# Mutations in an antibody Fv directed at an actinomycete monooxygenase

The starting design was an antibody Fv, modelled with its loops resting against a helical stretch and a neighbouring strand of a monooxygenase from Actinomycetes.

Target sequence: MTAENGLTAGTPGSPVTFINVFEISADELDAFVGKWEERARLMRDKPGFIDSRMHRARSSDSRFQLVNVSHWESQEAWEAATADPDFSARTRAAREGAKQPVTPNPAVYDVVVELTAP

Starting design: VH: QVQLVQSGAEVKKPGASVKVSCKASGYTFTSYRMNWVRQATGQGLEWMGWINPSYDITGYAQKFQGRVTMTRNTSISTAYMELSSLRSEDTAVYYCARAFGRYDFSTLLYWGQGTTVTVSS VL: QSVLTQPPSVSAAPGQKVTISCSGSSSNDIGGGVSWYQQLPGTAPKLLIYDDNKRPSGIPDRFSGSKSGTSATLGITGLQTGDEADYYCGTRDNWDALGVVFGGGTKLTVL

Predicted structure:
Amino acid sequence: MTAENGLTAGTPGSPVTFINVFEISADELDAFVGKWEERARLMRDKPGFIDSRMHRARSSDSRFQLVNVSHWESQEAWEAATADPDFSARTRAAREGAKQPVTPNPAVYDVVVELTAP
Amino acid sequence: QVQLVQSGAEVKKPGASVKVSCKASGYTFTSYRMNWVRQATGQGLEWMGWINPSYDITGYAQKFQGRVTMTRNTSISTAYMELSSLRSEDTAVYYCARAFGRYDFSTLLYWGQGTTVTVSS
Amino acid sequence: QSVLTQPPSVSAAPGQKVTISCSGSSSNDIGGGVSWYQQLPGTAPKLLIYDDNKRPSGIPDRFSGSKSGTSATLGITGLQTGDEADYYCGTRDNWDALGVVFGGGTKLTVL
């Protein structure tokens, strides 16, 4: 019963993980990462930002060539940051400037299992 | 059943503001973004923005930045859209529309009946 | 100006099939799930298709959706006079989760 209600906007102050998985042409990788870094730097100064990493696949055979993982103090912080007009305008410009297909797959996640080295 | 019931038609003069309400029922109001979409006579749909009613967080379309304010009152499950500095080209039907799912923000499943706003001198 | 281009109008006779296209300048413009909305005269829009090809409960299977390349398509078979409406495509902004982008709309006339 209550488990279904636990999927709302989350517990205030609960950290969230944002993950964006990209299908992207190998020809676009360097240009995309460069433009992505420029707009991602706007996020560093936003309230509740923790960190962000862009991962490039080691193999060109991988279906998902880029994966961004970022951590935020709350979903509220992530929503406010991504609604920023300057960030949104830069993301739109990057979308419009891409010459090859790019398919992003963004979502927000909770940590349900965490293991650290002793 | 989910229902979105909007306030009645408005007639305004240029330079005024209008505030349209959207009362939600049949679901947990704070669990979904509420979107606002307008449509001028004989024209297409134009997305204006959203509010996350749980946290009073908003995102606005670039065209409306500085003129639109979206708010809510969670105790009565009501969302509001206010548009200021009205011009004749703001004459349109204004809709509220609820997001399809918690994390599917741009698919609009339930729509209000629309509110006609007429701006005339 | 809309990022998504739809033909301004289409027409077909009762009982026939029609398709309505929704095209971006690149596949990036429709990289998120594509929705289709029907707007009957004097009414609010109604969701017909979501996530490219899924129907909400209550939408008959003569409405279908597909996506390929830079284009999405709404298909309507067994046309009825009651299908005469404006049709809009819409997509999620998967790049920054900001909101909705609508196509310009297509008026369907059933002759």
């Amino acid at each position: 019963m209550t488990a279904e209600n636990g999927l709302t906007a989350g517990t205030p102050g609960s950290p969230v993980t944002f993950i964006n998985v990209f299908e992207i042409s190998a020809d676009e990788l360097d240009a995309f990462v460069g433009k992505w870094e420029e707009r991602a730097r706007l996020m560093r100064d936003k309230p509740g930002f923790i960190d962000s990493r862009m991962h490039r696949a080691r193999s060109s055979d991988s279906r998902f060539q880029l994966v961004n993982v970022s951590h935020w103090e709350s979903q509220e912080a992530w929503e406010a940051a991504t609604a920023d007009p300057d960030f949104s305008a830069r993301t739109r410009a990057a979308r419009e400037g891409a010459k090859q297909p790019v398919t992003p797959n963004p979502a927000v996640y909770d940590v349900v299992v965490e293991l650290t080295a002793p | 059943q989910v229902q979105l019931v909007q306030s009645g038609a408005e007639v305004k003069k240029p330079g005024a503001s209008v505030k349209v309400s959207c009362k939600a029922s049949g679901y947990t109001f704070t669990s979904y973004r509420m979107n606002w979409v307008r449509q001028a006579t004989g024209q297409g749909l134009e997305w204006m923005g959203w509010i996350n009613p749980s946290y009073d967080i908003t995102g606005y379309a670039q065209k409306f930045q500085g003129r639109v304010t979206m708010t809510r009152n969670t105790s009565i499950s009501t969302a509001y859209m206010e548009l200021s500095s009205l011009r004749s080209e703001d004459t349109a039907v204004y809709y509220c529309a609820r997001a399809f799912g918690r994390y599917d923000f741009s698919t609009l499943l339930y729509w209000g009946q629309g509110t006609t706003v007429t701006v005339s001198s | 100006q809309s990022v998504l281009t739809q033909p301004p109008s289409v027409s077909a006779a009762p009982g026939q099939k029609v398709t309505i296209s929704c095209s971006g300048s690149s596949s990036n413009d429709i990289g998120g799930g594509v929705s289709w909305y029907q707007q009957l005269p004097g009414t609010a829009p109604k969701l017909l298709i979501y996530d490219d090809n899924k129907r909400p409960s209550g939408i008959p299977d003569r409405f279908s959706g597909s996506k390929s390349g830079t284009s999405a398509t709404l298909g309507i078979t067994g046309l009825q006079t009651g299908d005469e409406a404006d049709y809009y495509c819409g997509t999620r902004d998967n790049w920054d989760a900001l909101g909705v982008v609508f196509g310009g709309g297509t008026k369907l006339t059933v002759l």

All structures and binding effects were computed, not measured. Binder residues carry the prefix H: (heavy) or L: (light), target residues have none, and numbering is sequential along each chain.

On the heavy side, H:Arg33 formed a salt bridge and H:Asn52 a hydrogen bond with Glu79, while H:Tyr55 and H:Ile57 lay against Glu76. On the light side, L:Asp29 and L:Asp93 paired with Arg95, and L:Asn28 hydrogen-bonded to the target backbone. L:Trp95 sat among Phe32, Thr91, Arg95, Val102 and Pro104.

1. The first mutant carried L:W95P, which diminished predicted binding. The tryptophan in CDR-L3 had spanned helix and strand residues, and with proline the complex could not be placed reliably. Loss of the broad indole surface probably contributed, as might proline's restriction of the backbone.

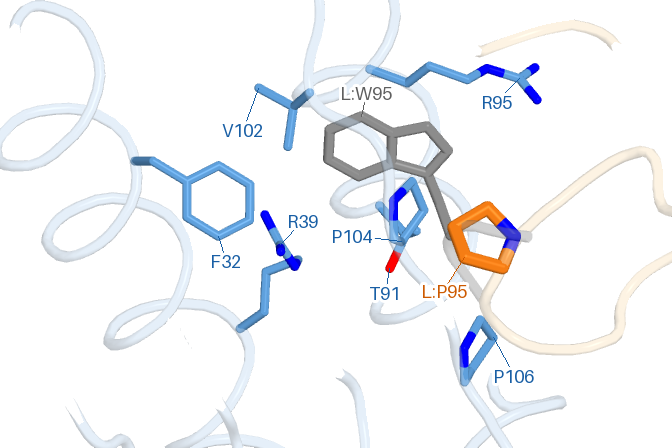
L:W95P near target Phe32, Arg95 and Pro104, with the old side chain gray, the new one orange and target residues blue. Each close-up shows one of several predicted models, with close polar atoms joined by dashes; the discussion ignores those that don't recur across predictions.

2. Mutant H:F105I behaved in the model as a poorer binder. The CDR-H3 phenylalanine had only grazed Trp78 and Glu79, yet isoleucine left the binding mode uncertain. Such light contacts did not readily explain the loss.

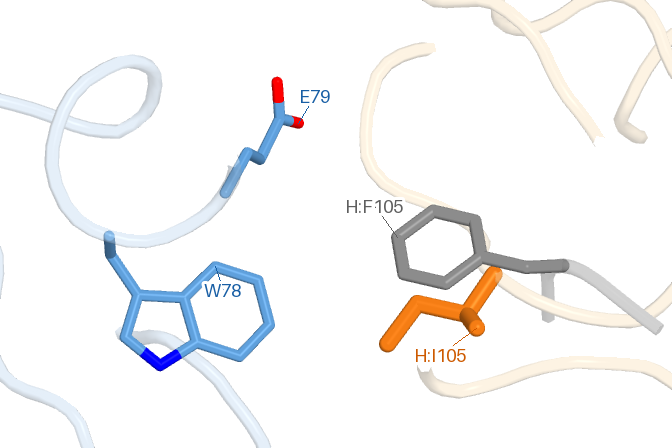
H:F105I beside target Trp78 and Glu79.

3. The predicted affinity conferred by L:N94Y trailed that of the working design. The asparagine had rested against Pro104 and Pro106, and no dependable arrangement emerged for tyrosine. Its larger ring may have fitted poorly against these rigid strand residues.

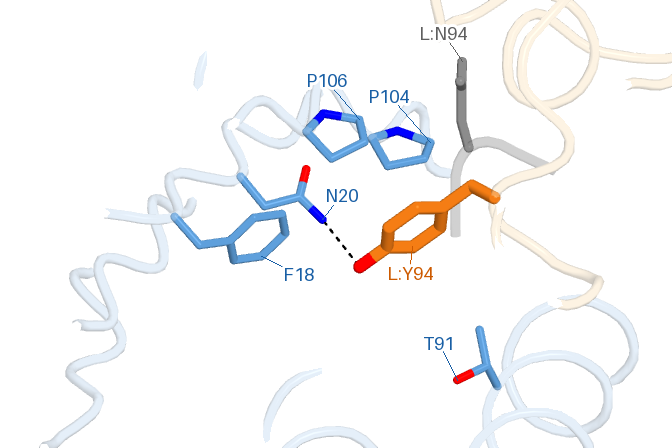
L:N94Y with target Phe18, Pro104 and Pro106.

4. For H:R102I together with L:W95P, the computed verdict was weaker binding. The arginine had hydrogen-bonded to the Leu7 backbone and touched Leu7 and Ala9. With both it and the tryptophan replaced, the Fv had no well-defined placement. Since L:W95P was harmful alone, the effect of H:R102I remained unknown.

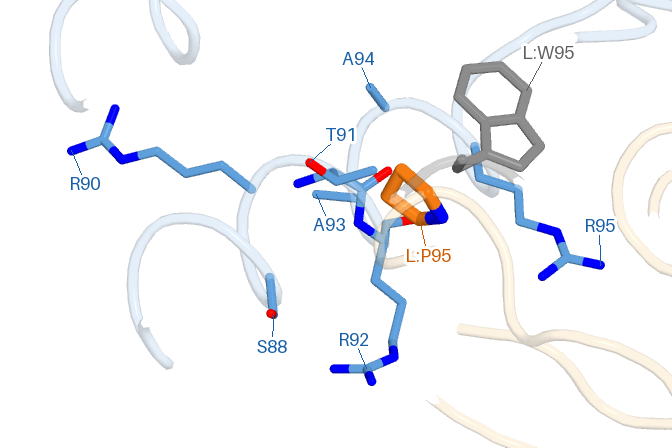
L:W95P in the mutant laid onto the earlier design's pose, near target Thr91, Ala94 and Arg95.

5. When L:A97I was made, predicted binding rose sharply. The CDR-L3 alanine had made no lasting contact, whereas isoleucine just reached Thr82. The Fv also shifted, and the L:Ser27 backbone gained a hydrogen bond to Arg95. The larger hydrophobic side chain may have helped by reseating the binder, since its own contact seemed too slight to explain the gain. This mutant became the working design.

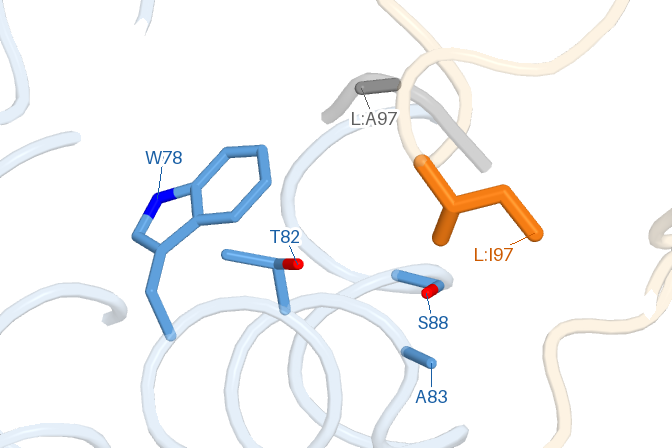
L:A97I with target Trp78, Thr82 and Ala83.

6. Next came L:W95F, and predicted affinity worsened. Phenylalanine retained Arg95 and Pro104 but lost Phe32, Thr91 and Val102. Elsewhere, L:Asn28 met Thr103 and the L:Ser27 hydrogen bond disappeared. A single aromatic ring was apparently too small to cover the site.

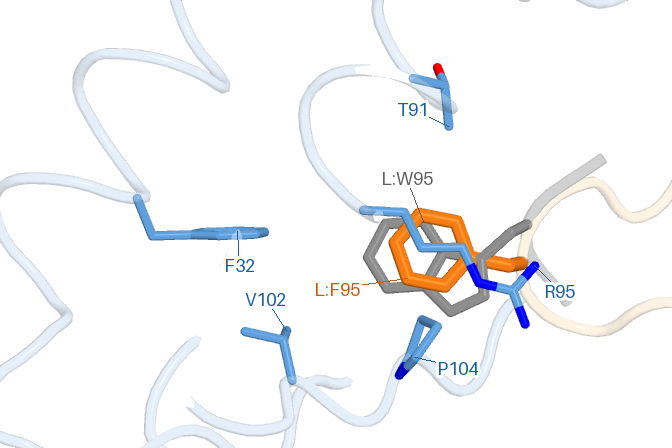
L:W95F among target Phe32, Thr91, Arg95, Val102 and Pro104.

7. Here L:W95P was examined in the design carrying L:Ile97, and it greatly diminished modelled binding. The tryptophan's packing between Phe32, Arg95 and Pro104 again gave way to an uncertain complex. The isoleucine evidently could not compensate.

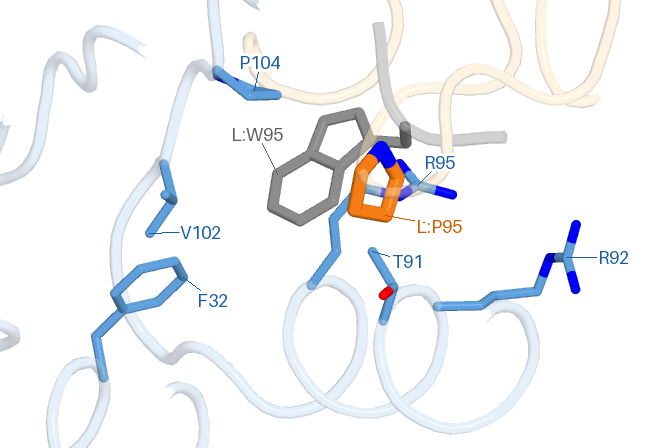
L:W95P with target Phe32, Thr91 and Arg95.

8. Mutant L:D93H was predicted to be a severely compromised binder. The CDR-L3 aspartate had formed a salt bridge with Arg95, and the histidine mutant found no convincing fit. Histidine is bulkier and lacks the negative charge, so loss of the charge pair was a likely cause.

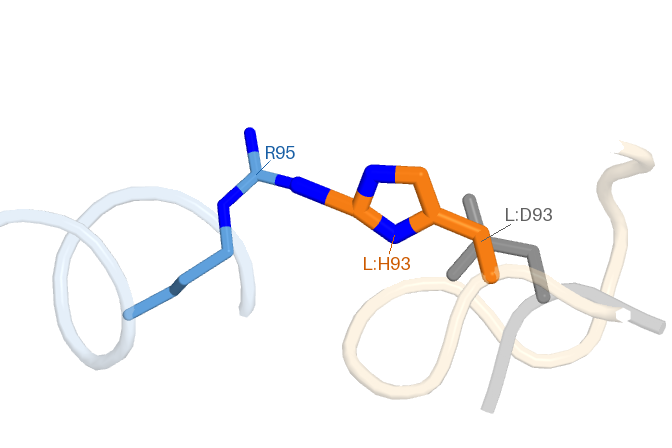
L:D93H beside target Arg95.

9. The predicted affinity conferred by H:Y55R with L:D29T exceeded that of the working design. In CDR-H2, tyrosine had lain against Glu76, which arginine only brushed. In CDR-L1, aspartate by then rested on Thr103, which threonine scarcely reached. A positive charge near Glu76 may have helped, but these lighter contacts did not explain the gain, and neither mutation was tested alone. Both were carried forward.

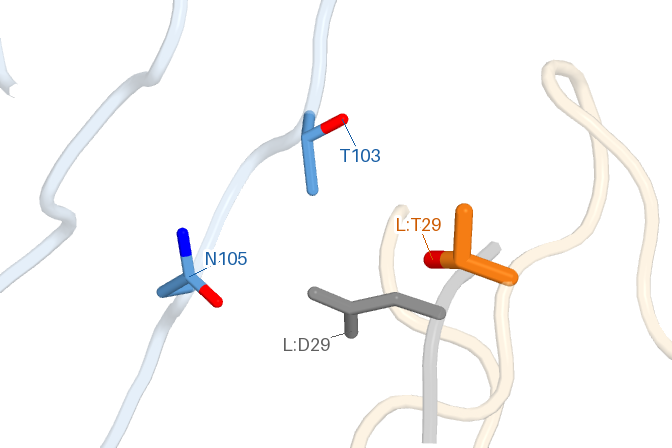
L:D29T near target Thr103 and Asn105.

10. The computed verdict on L:G99V was improved binding. Neither glycine nor valine held a steady contact with the target, and L:Asn94 lost its packing against Pro104. The benefit was presumably indirect, perhaps because valine restricted the flexibility of CDR-L3. The mutation joined the working design.

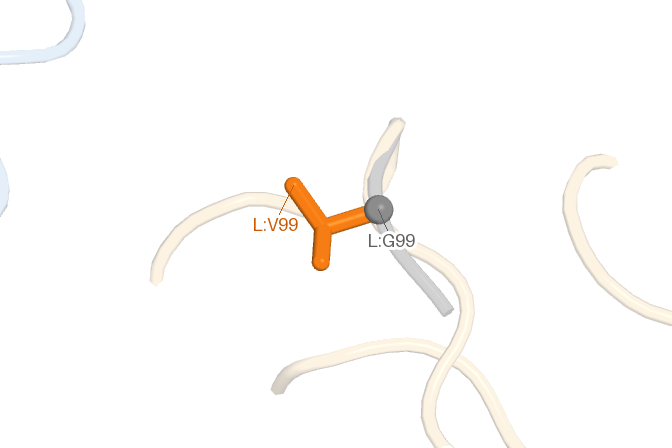
L:G99V, with no target residue close enough to be drawn.

11. When L:N28G was made, predicted binding stayed about the same. Although the asparagine had formed hydrogen bonds in the starting design, it no longer engaged the target consistently, and neither did glycine. There was apparently little to lose, and the mutation was not kept.

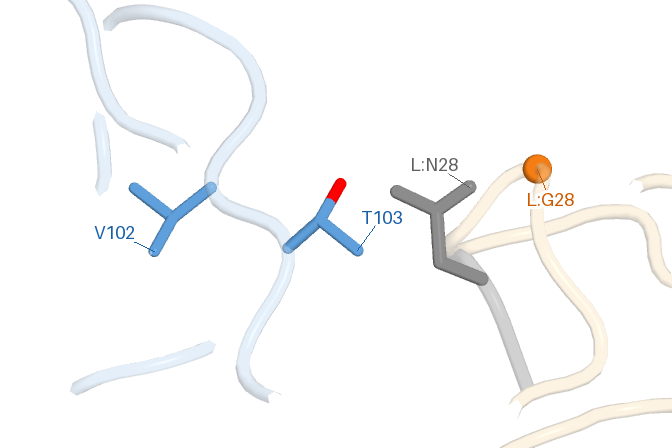
L:N28G near target Val102 and Thr103.

12. L:W95P was then tried in the current working design, and predicted affinity fell steeply. The tryptophan now touched Ala94 as well as its original partners, while proline again yielded no trustworthy placement. The interface still seemed to depend on this residue.

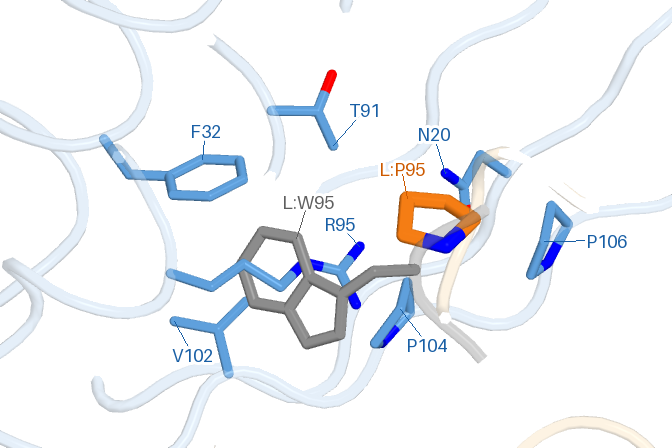
L:W95P with target Phe32, Arg95, Val102 and Pro104.

13. L:W95Y was examined next, and it diminished predicted binding. Tyrosine kept Thr91, Arg95 and Pro104 but gave up Phe32, Ala94 and Val102. New packing of H:Ile57 against Glu79 and L:Asn94 against Pro104 did not offset this. Like phenylalanine, tyrosine appeared to lack the indole's reach across the hydrophobic patch.

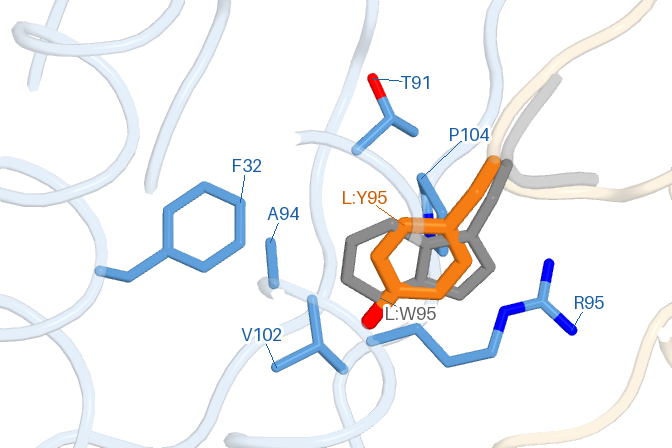
L:W95Y among target Phe32, Ala94, Arg95 and Val102.

14. Mutant L:W95Q behaved computationally as a much weaker binder. Glutamine touched Thr91, Arg95 and Pro104 and added a hydrogen bond to Arg95, but lost Phe32, Ala94 and Val102. The polar bond was apparently a poor exchange for broad nonpolar packing.

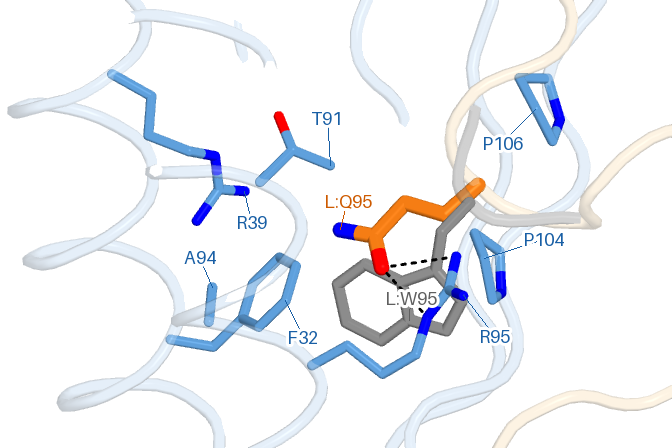
L:W95Q with target Phe32, Thr91, Arg95 and Pro104.

15. The predicted affinity conferred by L:R92W roughly equalled that of the working design. The CDR-L3 arginine had hydrogen-bonded to the Pro106 backbone, whereas tryptophan lay against that proline. L:Asn94 also gained packing against Pro104 and a hydrogen bond to its backbone. Gains and losses seemed to balance, and the arginine was retained.

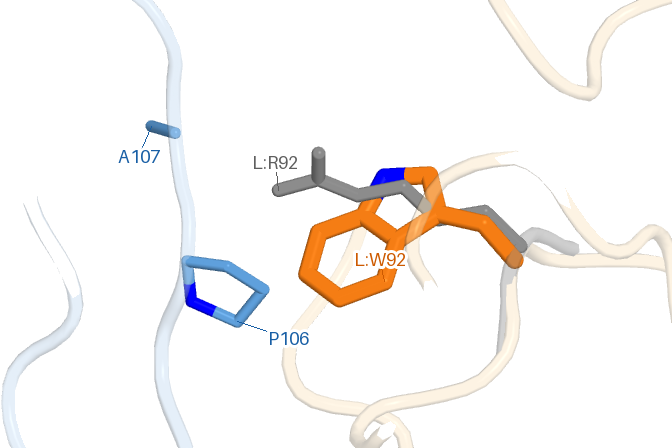
L:R92W beside target Pro106 and Ala107.

16. For H:L109Y, the computed verdict was essentially steady binding. Neither residue at this CDR-H3 position made a persistent target contact, which probably explained the tolerance. The working design was unchanged.

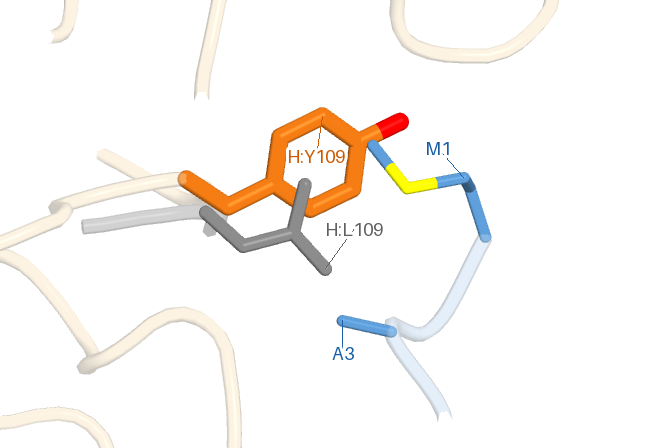
H:L109Y with target Met1 and Ala3.

17. When H:Y103N and L:R92W were made together, predicted binding went down. The CDR-H3 tyrosine had hydrogen-bonded to the Gly10 backbone and leaned on Gln75, whereas asparagine only hydrogen-bonded to Gln75. L:Trp92 again traded a hydrogen bond for packing at Pro106. Because L:R92W alone had been about neutral, the loss probably came from H:Y103N, whose shorter side chain no longer linked the two target segments.

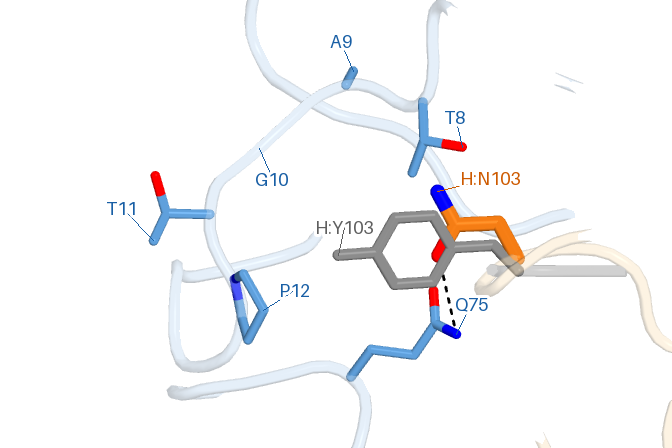
H:Y103N near target Gly10, Pro12 and Gln75.

The best design overall was mutant 10, which carried H:Y55R, L:D29T, L:A97I and L:G99V. It was predicted to bind far better than the start, and its interface was modelled with confidence.

Final design: VH: QVQLVQSGAEVKKPGASVKVSCKASGYTFTSYRMNWVRQATGQGLEWMGWINPSRDITGYAQKFQGRVTMTRNTSISTAYMELSSLRSEDTAVYYCARAFGRYDFSTLLYWGQGTTVTVSS VL: QSVLTQPPSVSAAPGQKVTISCSGSSSNTIGGGVSWYQQLPGTAPKLLIYDDNKRPSGIPDRFSGSKSGTSATLGITGLQTGDEADYYCGTRDNWDILVVVFGGGTKLTVL

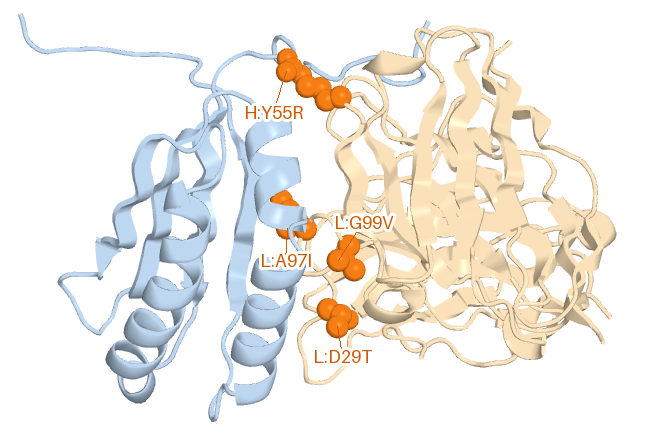
The whole final complex, with the target pale blue, the binder pale orange and side chains that differ from the start as orange spheres.

Against this target, the predictions favored an interface built around CDR-L3. L:Trp95 supplied a large aromatic surface for the patch around Phe32, Val102 and Pro104, and L:Asp93 supplied a negative charge for Arg95. Branched hydrophobic residues were preferred at L:Ile97, which finally lay against Trp78 and Pro106, and at L:Val99, which seemed to act indirectly. In CDR-H3, the predictions favored aromatic residues, with H:Tyr103 reaching Gly10 and Gln75 and H:Phe105 meeting Trp78. H:Arg55, beside Glu76, and L:Thr29 were supported only as a pair.

The predictions disfavored proline, glutamine or a smaller ring in place of L:Trp95, histidine for L:Asp93, tyrosine for L:Asn94, isoleucine for H:Phe105 and probably asparagine for H:Tyr103. The substitutions tried at L:Asn28, L:Arg92 and H:Leu109 were individually tolerated but offered no expected gain in binding.